The target was the glycerol operon regulatory protein from Streptomyces.

Target sequence: MAERIQSVERAALVLRLLASGRRPFAVSELARAMGLPQESLGGILGTLVAAGLVERDPATGKYRIGASLLHLSNGDLDTNELRARSLHSADTLAARSGESVWIATPHEDGALVIHHVFRPDDSAQVLRMGAHLPLHASAVGKTLLAFDHELDVPEKLPALTGRSITERAALAAELYEIRRRGWAAAVDEHAHGKSAIGAPLRAPSGRTVGAISIAGPTHRLTEAGHARADLAAQVMDAAGEIGRALAR

Starting binder sequence: MIRQLRRVYRNFRSWLRGLDEFYEHQRRRFLGRGRYEQLREYEAYIRRQYRKLILSFIAAVALVIRNNS

Folding the sequences together gives this model.
Amino acid sequence: MAERIQSVERAALVLRLLASGRRPFAVSELARAMGLPQESLGGILGTLVAAGLVERDPATGKYRIGASLLHLSNGDLDTNELRARSLHSADTLAARSGESVWIATPHEDGALVIHHVFRPDDSAQVLRMGAHLPLHASAVGKTLLAFDHELDVPEKLPALTGRSITERAALAAELYEIRRRGWAAAVDEHAHGKSAIGAPLRAPSGRTVGAISIAGPTHRLTEAGHARADLAAQVMDAAGEIGRALAR
Amino acid sequence: MIRQLRRVYRNFRSWLRGLDEFYEHQRRRFLGRGRYEQLREYEAYIRRQYRKLILSFIAAVALVIRNNS
Repeated sequence: MAERIQSVERAALVLRLLASGRRPFAVSELARAMGLPQESLGGILGTLVAAGLVERDPATGKYRIGASLLHLSNGDLDTNELRARSLHSADTLAARSGESVWIATPHEDGALVIHHVFRPDDSAQVLRMGAHLPLHASAVGKTLLAFDHELDVPEKLPALTGRSITERAALAAELYEIRRRGWAAAVDEHAHGKSAIGAPLRAPSGRTVGAISIAGPTHRLTEAGHARADLAAQVMDAAGEIGRALAR
Repeated sequence: MIRQLRRVYRNFRSWLRGLDEFYEHQRRRFLGRGRYEQLREYEAYIRRQYRKLILSFIAAVALVIRNNS
């Protein structure tokens, strides 16, 4: 039995099934399509996920073709273009605000961090590019929900802190206010003592393509329990600069 | 088949250039300030992205060839 050759053939078949179907598959569906026991796919799928060729949805456990493989095939590289057009403005925002800067796009039922600029100091900081932030409890997530009309409010709104919005009606009211003022805040909503302020990134078409935020300790980002308006203005200015850079 | 392979290669080159530009941008920010540990965080991320991009390119080329056979 040539197990290693079979593993390569099986990995290729998984990729073909996911690429042609263009939808997430359960392990049971893949196993049935391949004529294999489910247990024989665990190692193959794990390897493909680790390589970034396949992605697993943590909420459903289903598998789909990896974003980078899909983008190479289809020619849609929006994430790389957005990051490239954002580098200067994100650095400037970090320098002006003194806080870390985050850029995210919608991905699945969350906000995928595609760019992260460290707070401008010498401290050890952890890079969060590739992190997946909650749509209902992060500034970038609430920005995307408010301004990307193709994005649905998640079914579940878990309490990450005592300040997280956990009710759909309360979230809808928050999103309405975000649309009115043009920016979002998450005050202690994702993690205690941490706050963020975000604004939408718009393509020339007017379509929301992402969100930019600053993030830092609540005592620096708020005044009298509310997000600082001067910081919100800085975030909106950076978002406007990036929007104009996307036009080029 | 040739058009599809050219598109995959063009997208690969574009993404690779984007990663190179991203790395050089971070490198310039950190070397002038002696922030080598922060630069190492970006280097680790970028190494993972290069690996992912190369593997995705190989897979994309293989899928194009198989779909045209």

All structures and effects described here came from a structure prediction model, not from measurement, and real binding may differ.

## Round 1: position 14

The starting binder, which served as the first template, was altered by p.Ser14Arg. Its predicted grip on the target stayed about as it was. Ser14, in the binder's first helix, had no steady partner, whereas arginine formed a salt bridge with target Glu81. However, the binder shifted, and its Arg35 lost a salt bridge to target Asp122, so gains and losses may have cancelled. The substitution was not kept.

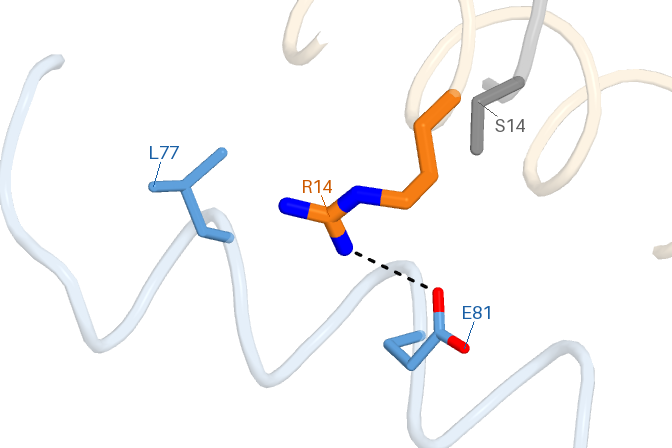
Close-up of p.Ser14Arg, with the old side chain in gray, the new one in orange, and target Leu77 and Glu81 in blue. Dashes in these pictures mark polar contacts in a single prediction; the discussion ignores those that don't recur across predictions.

## Round 2: position 15

Next to the template, the p.Trp15Ser variant was predicted to bind far better. In the first helix, tryptophan had lain against target Ser68, Leu72 and Asn80, hydrogen bonding to the last. Serine bonded to both Asp78 and Asn80 of the target. Nearby, binder Ser14 gained a hydrogen bond to target Glu81, and binder Leu19 met target Asn80. A small polar residue probably let the helix settle against this polar patch. The variant became the template.

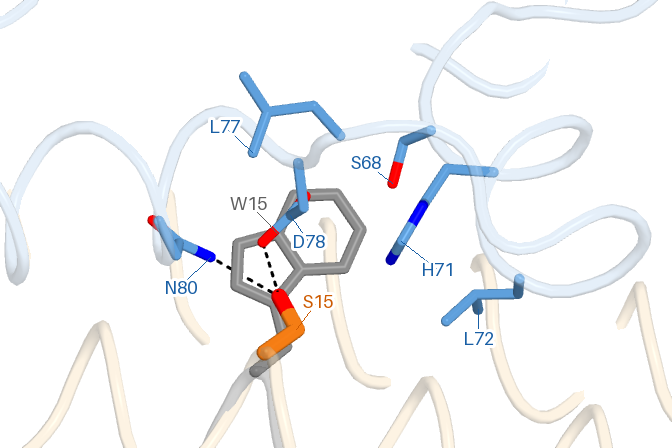
The p.Trp15Ser site with target Ser68, Leu72, Asp78 and Asn80.

## Round 3: position 15

When introduced into the new template, p.Ser15Gln impaired predicted binding. Glutamine touched target Asp78 but made neither of serine's hydrogen bonds, and binder Arg7 and Asn11 each lost a bond to the target backbone. Polarity alone was apparently insufficient, perhaps because the longer side chain overshot its partners. Ser15 stayed.

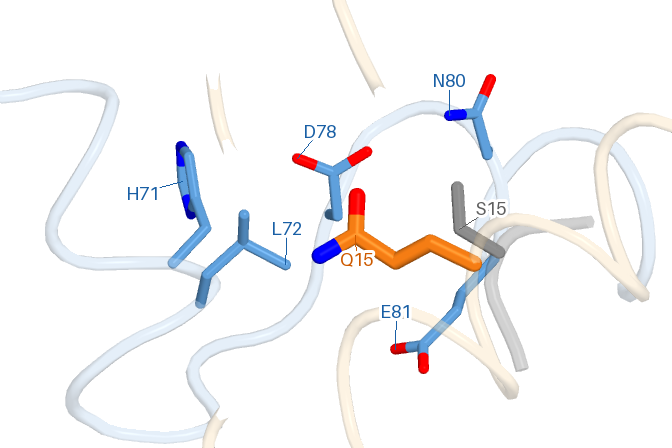
The p.Ser15Gln substitution beside target Asp78, Asn80 and Glu81.

## Round 4: position 19

Against the target, the p.Leu19Ile variant performed worse than the template in the model. Both side chains rested on target Asn80 from the first helix, although binder Tyr42 lost contact with target Met129. Isoleucine branches close to the backbone and generally suits helices less well, but the local contacts did not explain the result. Leu19 was retained.

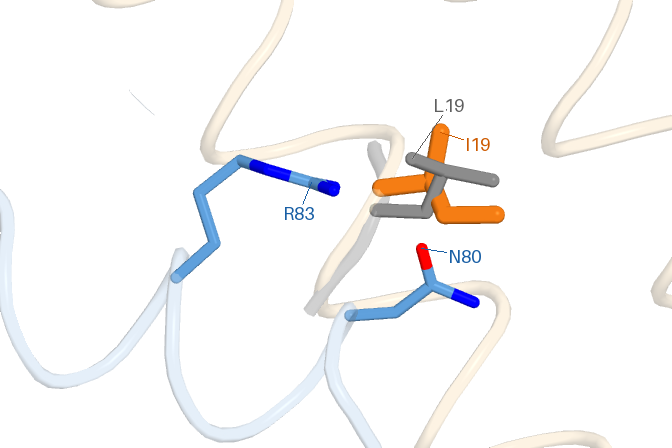
View of p.Leu19Ile with target Asn80 and Arg83.

## Round 5: position 22

Where p.Phe22Leu was made, the binder's predicted affinity slipped. From the first helix, the phenylalanine ring had nestled among target Arg83, Leu87, His115 and Met129. Leucine reached only Arg83. Although still hydrophobic, it seemed too small to fill the space occupied by the ring, and the template kept Phe22.

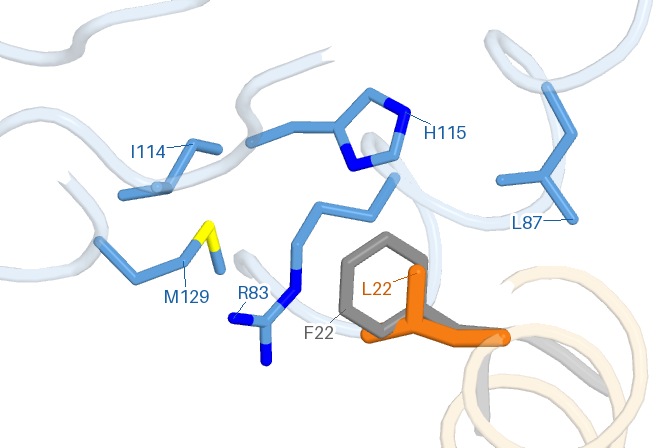
The p.Phe22Leu site among target Arg83, Leu87, His115 and Met129.

## Round 6: position 49

The binder's second helix was altered by p.Gln49Met. Its modelled grip on the target remained much the same. Glutamine and methionine both merely grazed target Arg83, suggesting that a more hydrophobic side chain had little surface to bury here. Elsewhere, binder Val8 lost contact with target Leu72, at no evident cost. The template was unchanged.

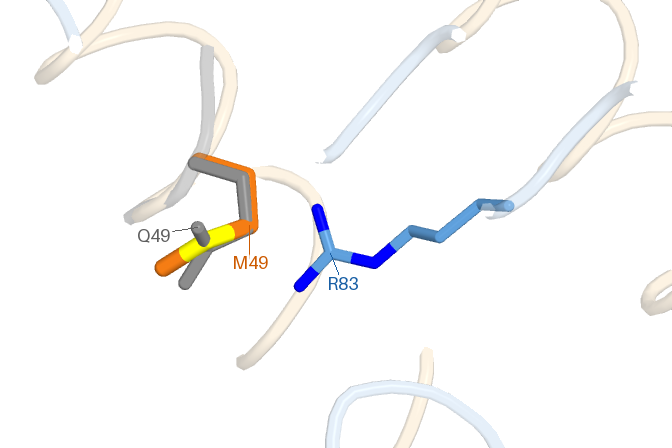
Close-up of p.Gln49Met with target Arg83.

## Round 7: position 45

Compared with the template, the p.Tyr45Gly variant was predicted to bind far worse. Tyr45, in the binder's second helix, had hydrogen bonded to target Arg83 and covered target Met129 and Gly130. With glycine, the model could not place the binder reliably, so no new contacts could be read. Removing the side chain probably took away an anchor, and glycine's flexibility may also have weakened the helix. The variant was dropped.

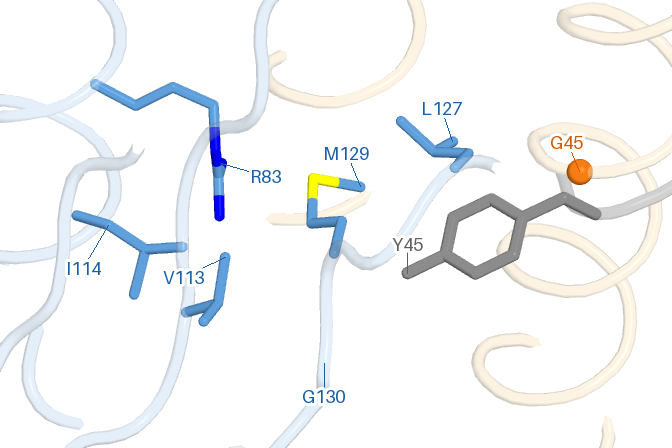
The p.Tyr45Gly site with target Arg83, Met129 and Gly130.

## Round 8: positions 12 and 45

When introduced together, p.Phe12Ile/p.Tyr45Asn severely impaired computed binding. Position 12, in the first helix, only brushed target Leu72 with either residue. At position 45, asparagine touched target Leu127 and Met129 but lacked tyrosine's hydrogen bond to target Arg83, and the binder moved on the surface. Loss of the tyrosine was the likelier cause, though the two substitutions were not tested separately. Neither was carried forward.

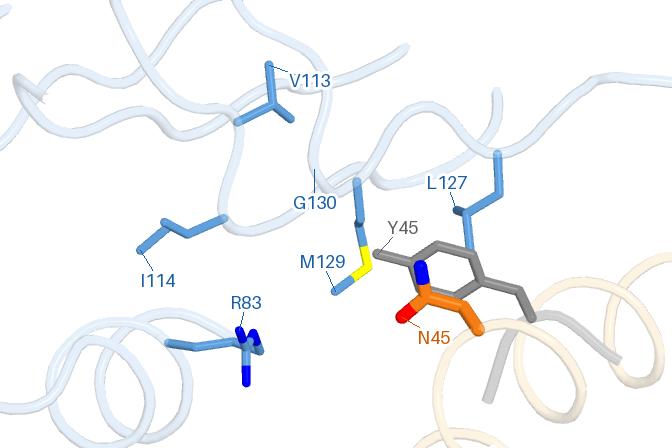
View of p.Tyr45Asn with target Arg83, Leu127 and Met129.

## Round 9: position 22

In the prediction, the p.Phe22Tyr variant performed worse against the target than the template did. Tyrosine kept the ring's contacts and added a hydrogen bond to target His115. Yet binder Gln26, Tyr42 and Leu63 lost their respective contacts with target His115, Met129 and Leu69. Accommodating the hydroxyl may have cost more in packing than the new bond returned. Phe22 again stayed.

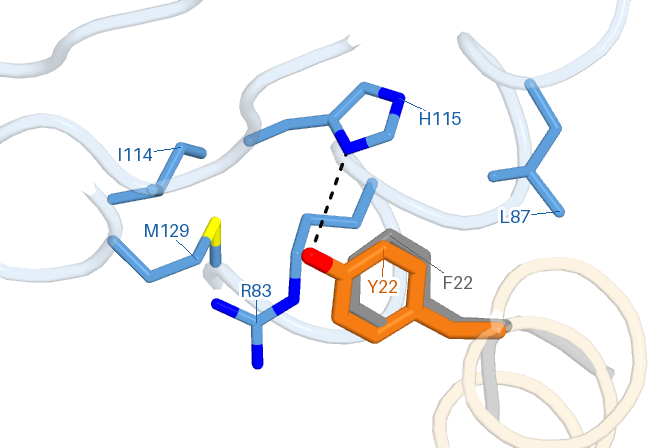
The p.Phe22Tyr substitution among target Arg83, Leu87, His115 and Met129.

## Round 10: position 29

Where p.Arg29Leu was made, expected affinity fell sharply. Arg29, late in the binder's first helix, had lain against target Asp91 and formed a salt bridge with it. Leucine, shorter and uncharged, hardly reached that residue. Binder Arg33 also lost its hydrogen bond to the backbone of target Asp121. The charge pair appeared to be an important fastening for this end of the helix, and Arg29 was retained.

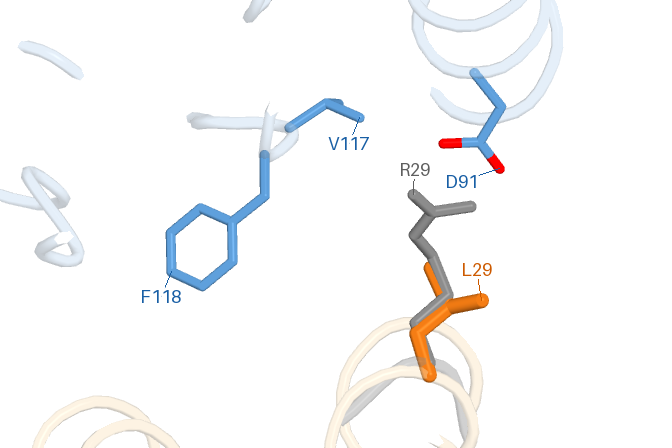
Close-up of p.Arg29Leu with target Asp91, Val117 and Phe118.

## Round 11: position 15

The binder was altered by p.Ser15Thr, and its predicted grip was thereby greatly loosened. Threonine still touched target Asn80, but it hydrogen bonded to target His71 in place of Asp78 and Asn80. In the other helix, binder Ser56 lost its bond to target Ser68. Threonine adds only a methyl group to serine, but that branch may have been enough to redirect the hydroxyl in a tight space. The template kept serine.

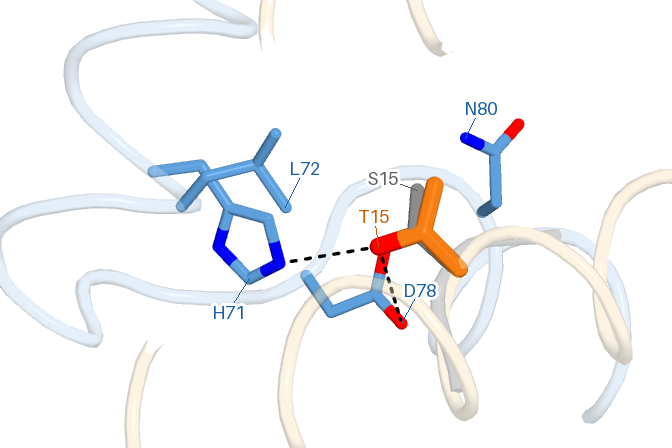
The p.Ser15Thr site with target His71, Asp78 and Asn80.

## Round 12: positions 7 and 21

Next to the template, the p.Arg7Trp/p.Glu21Lys variant bound about equally well in the model. Both positions lay in the first helix. Tryptophan exchanged arginine's hydrogen bond to the backbone of target Ser73 for contact with target Leu72 and Gly75. Lysine leaned on target Ala84 and Leu87, which glutamate had only skimmed. Binder Asn11 lost its bonds to the target backbone, so lost hydrogen bonds may have offset the added packing. Neither substitution was kept.

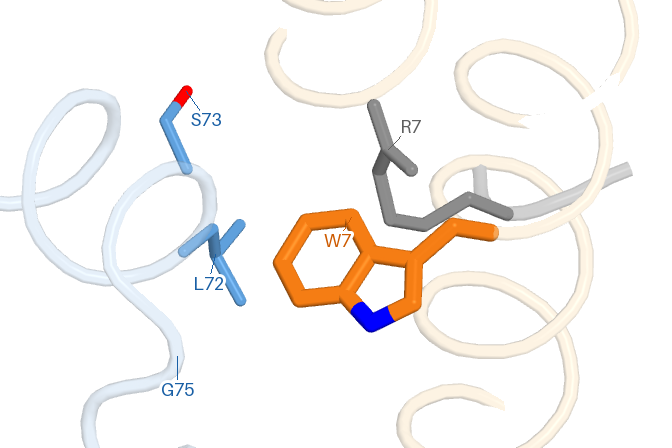
View of p.Arg7Trp with target Leu72, Ser73 and Gly75.

## Round 13: position 7

When introduced into the template, p.Arg7Met had little effect on predicted binding. Methionine gave up the hydrogen bond to the backbone of target Ser73 and made only glancing contact with that residue and target Leu72. The bond from binder Ser56 to target Ser68 also disappeared. Together with the previous round, this suggested that position 7 was tolerant of change. Arg7 remained.

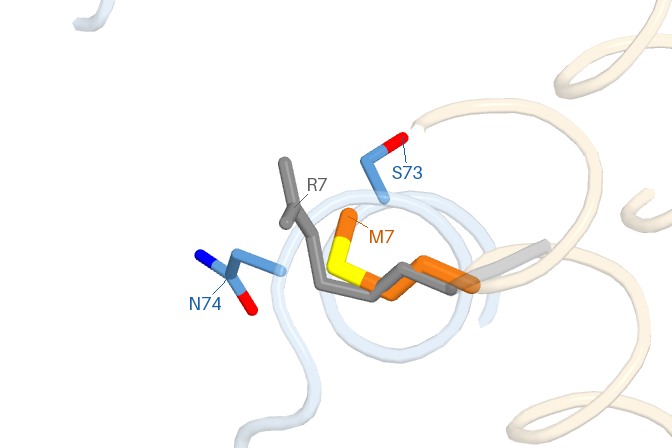
The p.Arg7Met substitution beside target Ser73 and Asn74.

## Round 14: position 14

Against the target, the p.Ser14Arg variant was computed to perform better than the template. Serine's hydrogen bond to target Glu81 gave way to a salt bridge, with arginine also lying against the glutamate. The same substitution had been neutral in round 1, when the binder still carried Trp15 and shifted its pose. With Ser15 next door, the charge pair could apparently form without sacrificing other contacts. The variant, carrying Arg14 and Ser15, became the template.

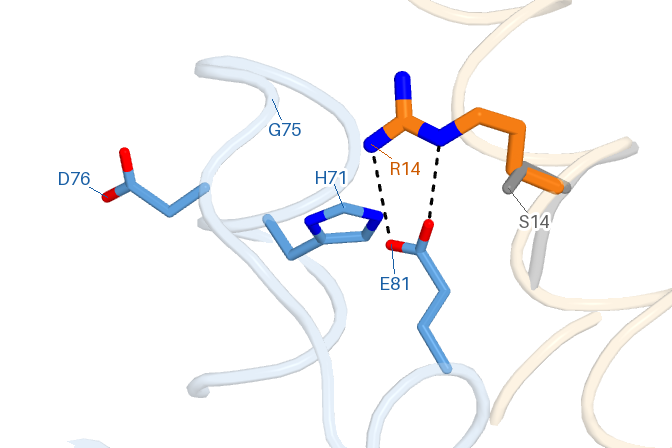
Close-up of p.Ser14Arg with target His71, Gly75, Asp76 and Glu81.

## Round 15: positions 21 and 45

Where p.Glu21Phe/p.Tyr45Gln was made, modelled affinity dropped steeply. Phenylalanine kept glutamate's contact with target Ala84 and added target Leu87. Glutamine abandoned tyrosine's partners, target Arg83, Met129 and Gly130, and bonded to the backbone of target Gln125 and Leu127. The binder shifted, breaking the links from its Arg14 to target Glu81 and its Ser15 to target Asp78. Earlier rounds pointed to the missing tyrosine, although a contribution from Phe21 could not be excluded. Both substitutions were discarded.

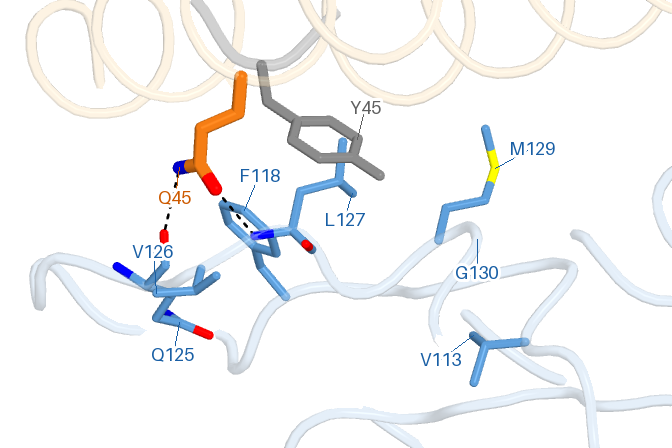
The p.Tyr45Gln site with target Gln125, Val126, Leu127 and Met129.

## Round 16: positions 26 and 66

The binder was altered by p.Gln26His/p.Arg66Ala. Its predicted grip on the target was thereby tightened. In the first helix, glutamine had simply rested on target His115, whereas histidine also hydrogen bonded to it and reached target Met129. Near the end of the second helix, alanine kept contact with target Arg16 while removing a positive charge that had sat close to it. A closer fit, relief of repulsion, or both could have accounted for the gain. The pair was kept.

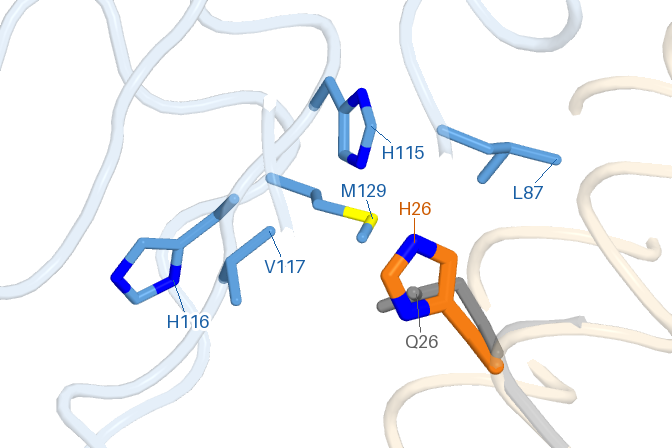
View of p.Gln26His with target Leu87, His115 and Met129.

## The resulting binder

The best design overall carried p.Ser14Arg/p.Trp15Ser/p.Gln26His/p.Arg66Ala. It was predicted to bind far better than the starting binder, and its interface was modelled with confidence.

Final binder sequence: MIRQLRRVYRNFRRSLRGLDEFYEHHRRRFLGRGRYEQLREYEAYIRRQYRKLILSFIAAVALVIANNS

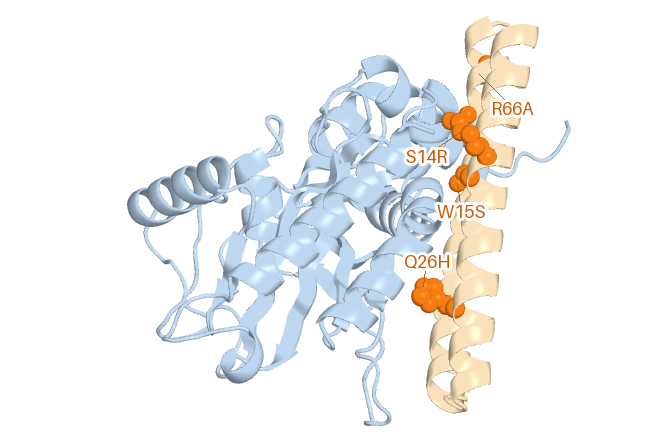
The whole final complex, with the target in pale blue, the binder in pale orange and the side chains that differ from the start as orange spheres.

## What the predictions favored

Along the binder's first helix, the predictions favored a small, unbranched hydrogen-bonding residue at position 15, where serine engaged target Asp78 and Asn80. They also favored arginines opposite acidic residues: binder Arg29 against target Asp91 and, once Ser15 was present, binder Arg14 against target Glu81. Aromatic rings appeared to carry the center of the interface, with binder Phe22 and Tyr45 both meeting target Arg83 and Met129. Binder His26, beside target His115, and an uncharged Ala66, beside target Arg16, were favored as a pair.

Binder positions 7 and 49 tolerated the substitutions tried. The choices to avoid were bulkier or branched residues at 15, isoleucine at 19, leucine or tyrosine at 22, loss of the positive charge at 29 and loss of the tyrosine at 45. In general, the predictions rewarded a new hydrogen bond or salt bridge most reliably when the binder's main anchors stayed in place.